A valine on a strand of the target, a pyridoxamine 5'-phosphate oxidase N-terminal domain-containing protein from Actinomycetota, offered a binder both a nonpolar side chain and backbone available for hydrogen bonding. A helix and several loops completed the site.

The target sequence was: MPMTREEIDTFLAEARLCALATVDERGRPRVRPLWYLWRDGAFWFTTRLEARHTGRDLAVSPRVAVSVASEERPYRAVVAHGHPEVVGKNEELLLAISTRYGQAQGRTWTTQVMEEPDRVVLRMTPQTLISWDYGRDD

The starting minibinder, 76 residues long, was: SYDDNTPEGERKRRVLKIITKLYVNQVRRAPGKSEASKERLIAKIRRIVKKHAKKGDIAGAIEEVSKSVAAYSASN

Computed backbone of the complex, before any changes:
Amino acid sequence: MPMTREEIDTFLAEARLCALATVDERGRPRVRPLWYLWRDGAFWFTTRLEARHTGRDLAVSPRVAVSVASEERPYRAVVAHGHPEVVGKNEELLLAISTRYGQAQGRTWTTQVMEEPDRVVLRMTPQTLISWDYGRDD
Amino acid sequence: SYDDNTPEGERKRRVLKIITKLYVNQVRRAPGKSEASKERLIAKIRRIVKKHAKKGDIAGAIEEVSKSVAAYSASN
Repeated sequence: MPMTREEIDTFLAEARLCALATVDERGRPRVRPLWYLWRDGAFWFTTRLEARHTGRDLAVSPRVAVSVASEERPYRAVVAHGHPEVVGKNEELLLAISTRYGQAQGRTWTTQVMEEPDRVVLRMTPQTLISWDYGRDD
Repeated sequence: SYDDNTPEGERKRRVLKIITKLYVNQVRRAPGKSEASKERLIAKIRRIVKKHAKKGDIAGAIEEVSKSVAAYSASN
């Protein structure tokens, strides 16, 4: 059964990992776990544009998929597709993403990655967004 | 002066090429903008990246391009 918007917001507000799927220049899929922030109706990520496959894939195939699934009952999932936009390097957004996964650890990590010249924040407003709560649709 | 014939210089050029492709593609997808205004911003993005490439300045390129694109997106 699809989740309501309020249920989606509550579900995504918890510090879960997403799976981010990209496509390379040969059409091959890549997927990796990634931190995210759900805010203002968008997913926010961070990556390195050259040092990671994510940035290189986006340069040639800009449409991606995002999946967030519960590891606990009731089993739930949110899946979104869209075109991530580069916001640039933004310390406030890096902190907002990272400190979801640990306050002190996130601050330390953010300080370190601010020195990475190709570190950016990405924003993705979903072009499609679907959700499911499997506990209600047995 | 910046020497771009080193392995580090080649890495910086790859980063700047990625930056350019990402922002140009993003501008081309911008809703509600004329093709003429998109081409003007794309030309500006290329000039900004070229300016910073002479200095090997990746962070400066990202900062200046992101500000220009943000200002463009806000100008309805």

All structures and outcomes here were computed from models of the interface, and none was measured.

That valine, V86, met the binder's first helix at L22, Y23 and Q26. Earlier in the same helix, R11, R14, V15 and I18 gathered around target E50, while I58 and I62 of the third helix lay against target P117, G88 and V120. Each variant was made from the best design so far, the template, and compared with it.

The first variant combined S to A at position 66 with A to K at position 71, both in the third helix. S66 grazed target V87 and G88, and A71 had no lasting contact. Predicted binding was about the same, and the template stayed. The new alanine skimmed the same residues and the lysine found no partner, suggesting that the serine hydroxyl contributed little.

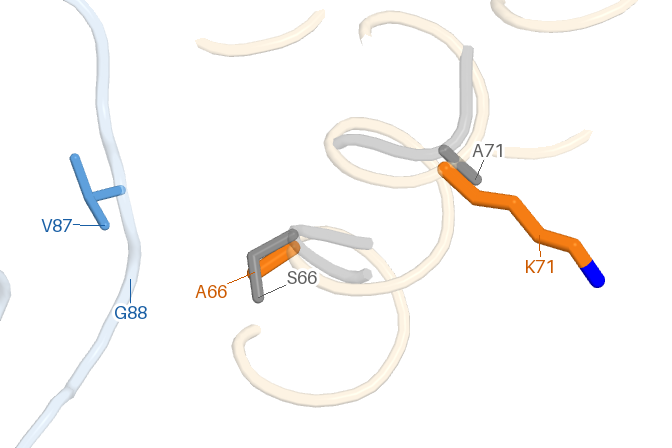
S to A at 66 and A to K at 71 with target V87 and G88, showing old side chains in gray, new ones in orange and target residues in blue. These views use one predicted model apiece and draw its polar contacts as dashes; the text goes by what most predictions agree on, which may be fewer bonds.

Next came Q to N at position 26, where the glutamine rested on target E85 and hydrogen-bonded to the backbone of V86. The modelled interface improved, and this variant became the template. Asparagine kept both interactions with one methylene fewer, while binder I18 gained target G55 and binder L22 lost target A59. The shorter amide may have made the same bond with less flexibility to give up.

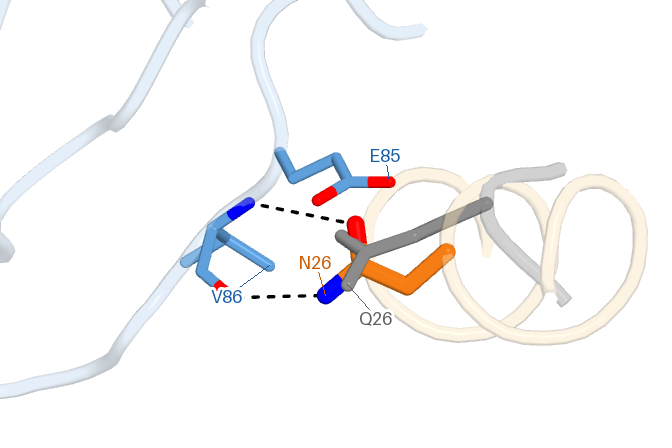
Q to N at 26, beside target E85 and V86.

L to M at position 22 was paired with A to M at position 59. L22 sat among target L49, L58 and V86, and the binder's A59, in the third helix, touched target P117. The variant was a far poorer predicted binder and could not be placed reliably on the target. Methionine may have fitted the leucine's nonpolar niche badly, crowded the proline, or both.

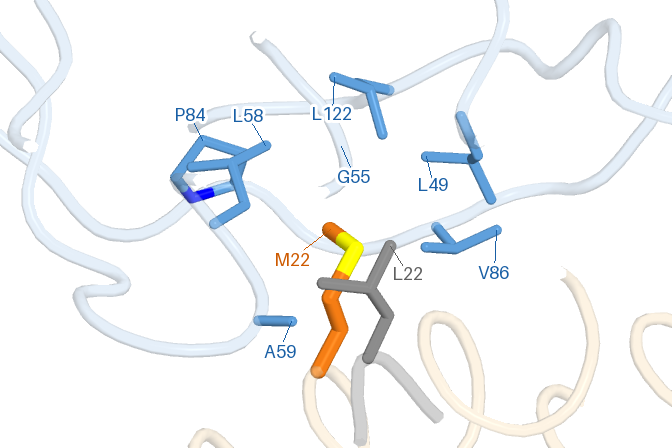
L to M at 22, with target residues including L49, L58, A59 and V86.

Another variant carried R to F at position 29 and S to W at position 66. In the template, R29 of the first helix hydrogen-bonded to the backbone of target H83 and formed a salt bridge with E85, while S66 brushed target V87 and G88. The variant underperformed badly in silico, leaving no trustworthy bound arrangement. Phenylalanine could supply neither polar interaction, and tryptophan may have been too bulky beside the strand.

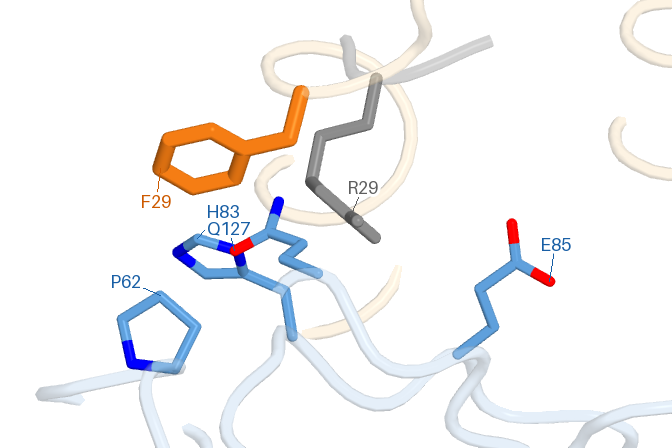
R to F at 29, near target P62, H83, E85 and Q127.

N to Q at position 26 came with H to N at position 52. N26 engaged target E85 and the V86 backbone, whereas H52, in the second helix, had no steady partner. The variant was predicted to bind more weakly. Glutamine kept the local interactions, but contacts shifted along the first helix, with I18 trading target G55 and A59 for E50. This agreed with the earlier preference for asparagine, although position 52 may have contributed.

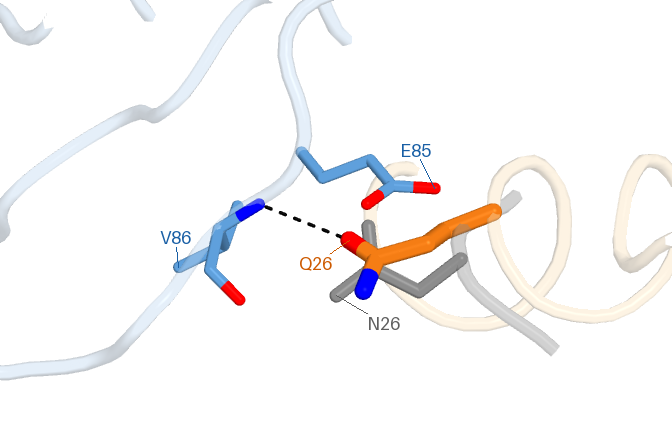
N to Q at 26, beside target E85 and V86.

V to N at position 15 was tried with A to R at position 59. The valine leaned on target E50 and the alanine on target P117. The modelled interface deteriorated sharply, and the binder's placement became uncertain. A polar amide may have been a poor substitute for valine's compact hydrocarbon, or arginine too long for the space beside the proline.

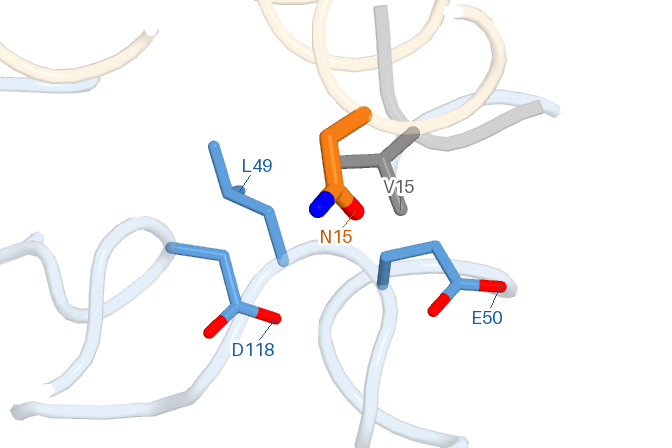
V to N at 15, with target L49, E50 and D118.

R to K at position 11 replaced a first-helix arginine that lay against target E50. Predicted binding was essentially unchanged, so the template kept arginine. Lysine preserved the contact and formed a salt bridge with the glutamate, which suggested that either long, positive side chain suited this acidic spot.

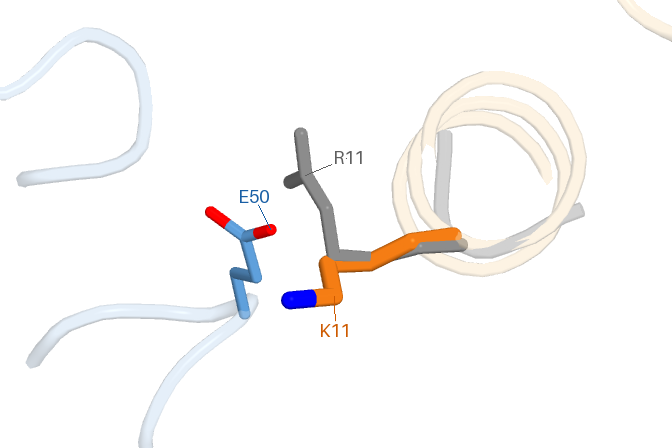
R to K at 11, next to target E50.

The next variant joined I to W at position 18 with A to L at position 59. I18 touched target L49 and the helical G55, R56 and A59, while the binder's own A59 met target P117. It was predicted to bind far more weakly, with no dependable pose. An indole may have been too large to lie against the target helix, though leucine could equally have crowded the proline.

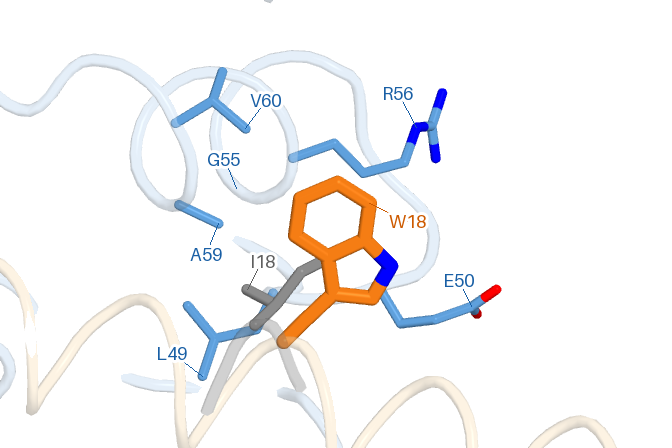
I to W at 18, with target residues including L49, G55, R56 and A59.

I to Q at position 18 was then combined with I to Y at position 58. The former isoleucine faced target L49 and the helix around G55, and the latter covered target P117 and D118. This was a much poorer predicted binder, and its contacts could not be assigned with confidence. Added polarity at 18 and a broad ring at 58 were both plausible causes.

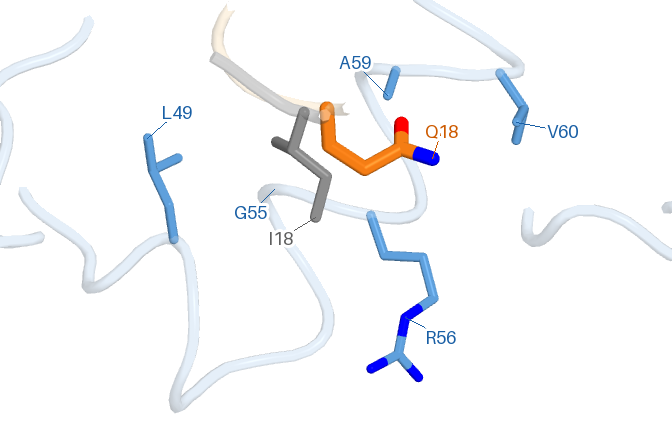
I to Q at 18, with the variant laid onto the earlier design's pose near target L49, G55, R56, A59 and V60.

Y to I at position 23 was made alone, at a tyrosine that rested against target V86. The replacement was expected to hurt greatly, and no convincing complex emerged. Since isoleucine is hydrophobic, nonpolar character was apparently not enough. The position probably needed the reach or flat face of a ring.

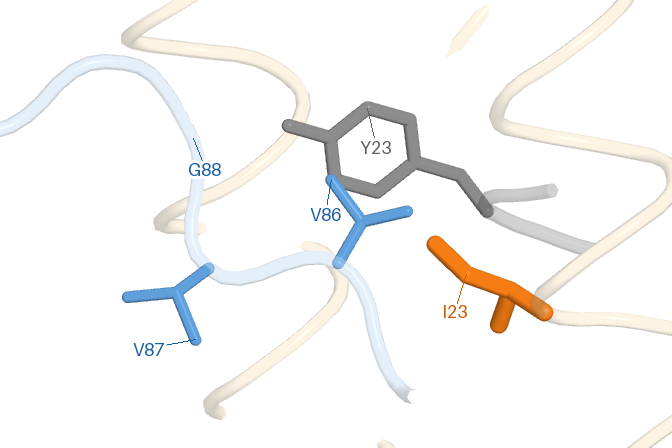
Y to I at 23, beside target V86, V87 and G88.

In the third helix, I to V at position 58 accompanied I to V at position 62. I58 contacted target P117 and D118, and I62 reached target G88, D118 and V120. The variant underperformed by a wide margin in silico and had no well-defined position on the target. Each replacement removed only one carbon, so close packing probably depended on the full length of at least one isoleucine.

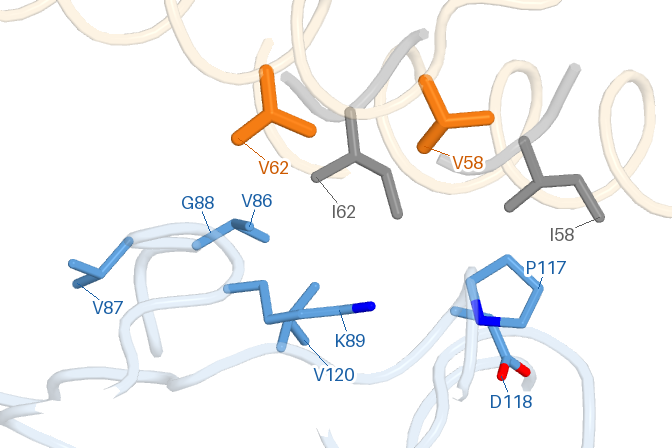
I to V at both 58 and 62, with target residues including G88, P117, D118 and V120.

D to P at position 4, in a loop, came with L to H at position 16, in the first helix. Neither original residue touched the target consistently. The variant was a better predicted binder and became the template. The new residues also lacked steady contacts, but binder R11 gained a salt bridge to target E50 and binder L22 regained target A59. The effect was presumably indirect, and the contacts did not reveal which replacement was responsible.

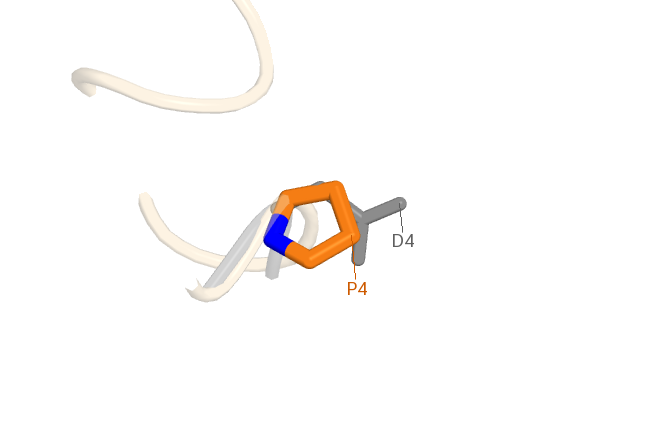
D to P at 4, with no target residue near enough to be drawn.

E to K at position 10 was paired with Y to F at position 23, both in the first helix. E10 had no stable target contact, while Y23 touched target V86 and, in this template, hydrogen-bonded to the G88 backbone. The variant outperformed the template in silico, and both replacements were carried forward. Phenylalanine kept the V86 contact without the hydrogen bond, and K10 found no partner. The hydroxyl thus seemed dispensable, although the gain could have come from either its removal or the charge reversal.

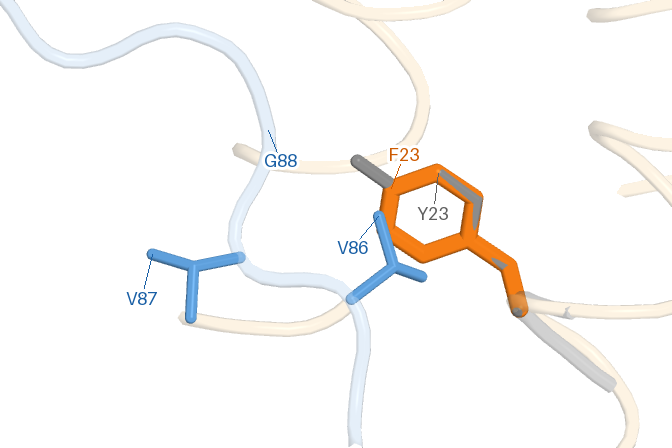
Y to F at 23, beside target V86, V87 and G88.

I to W at position 19 altered a first-helix residue that made only glancing contact with target L49. The modelled interface deteriorated severely, and no reliable pose remained. So slight a contact did not explain the result. Perhaps the large ring disturbed the binder's own packing or kept the helix from seating.

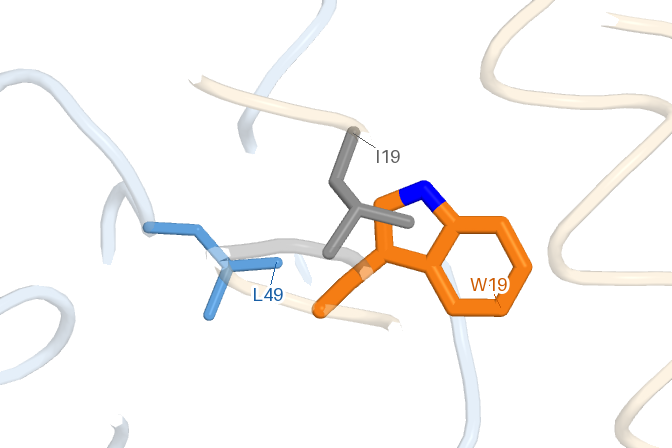
I to W at 19, near target L49.

V to D at position 15 went with I to K at position 58. V15 adjoined target E50, and I58 lay over target P117 and D118. The variant was predicted to bind much more weakly and could not be positioned with confidence. Aspartate may have been repelled by E50, and lysine, despite the nearby acidic D118, may have failed to replace isoleucine's branched nonpolar surface.

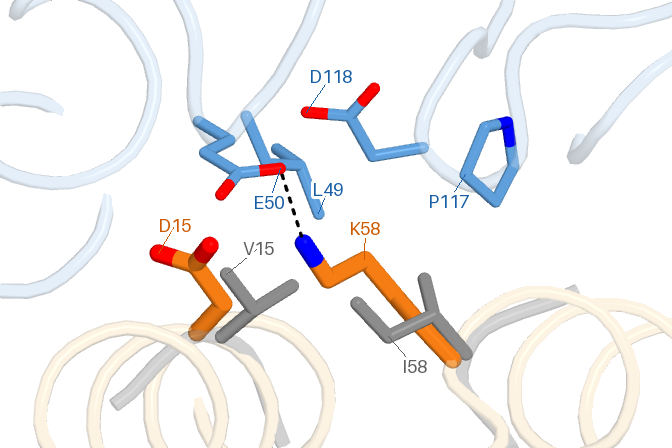
V to D at 15 and I to K at 58, with target L49, E50, P117 and D118.

I to N at position 18 was combined with F to L at position 23. In this template I18 met target G55 and R56, and F23 met target V86. The pair was expected to hurt substantially, and the binding mode was left unresolved. Losing the ring echoed the isoleucine result at 23, but a short polar residue at 18 could also have been costly.

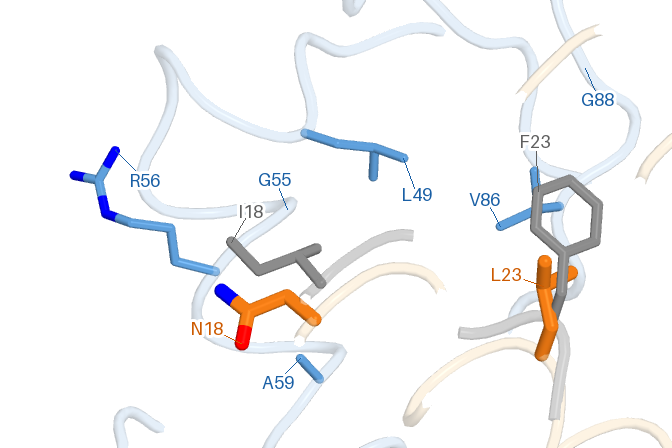
I to N at 18 and F to L at 23, with target residues including G55, R56, V86 and G88.

The best design overall was the template carrying D to P at position 4, E to K at 10, L to H at 16, Y to F at 23 and Q to N at 26. It was a far better predicted binder than the start, and its interface was modelled with confidence.

Its sequence was: SYDPNTPEGKRKRRVHKIITKLFVNNVRRAPGKSEASKERLIAKIRRIVKKHAKKGDIAGAIEEVSKSVAAYSASN

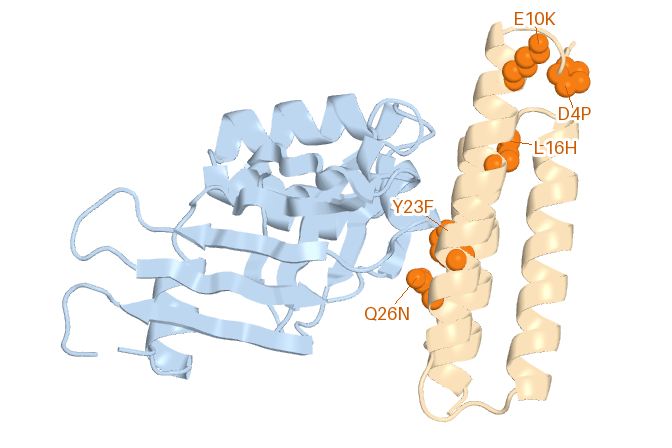
The whole final complex, with the target in pale blue, the binder in pale orange and the side chains that differ from the start as orange spheres.

The predictions favored a binder that engaged target V86 through both side chain and backbone, with leucine at 22, an aromatic ring at 23 and a short amide, asparagine, at 26. The preferences at 23 and 26 were the best supported, because single replacements tested them. Along the rest of the first helix, the favored designs had a positive residue at 11 and valine at 15 beside target E50, isoleucine at 18 against the target helix, and arginine at 29 near target H83 and P84. On the third helix they kept isoleucines at 58 and 62 and a small alanine at 59, together covering target G88, P117, D118 and V120.

The predictions argued against isoleucine at binder position 23 and tryptophan at 19. Less specifically, because the replacements came in pairs, they disfavored polar residues at 15 and 18, methionine at 22, large rings at 18, 29, 58 or 66, longer side chains at 59, lysine at 58, and shortening both third-helix isoleucines. On the whole, the models preferred closely sized nonpolar side chains across this site, flanked by polar groups matched to the target's E50 and exposed backbone.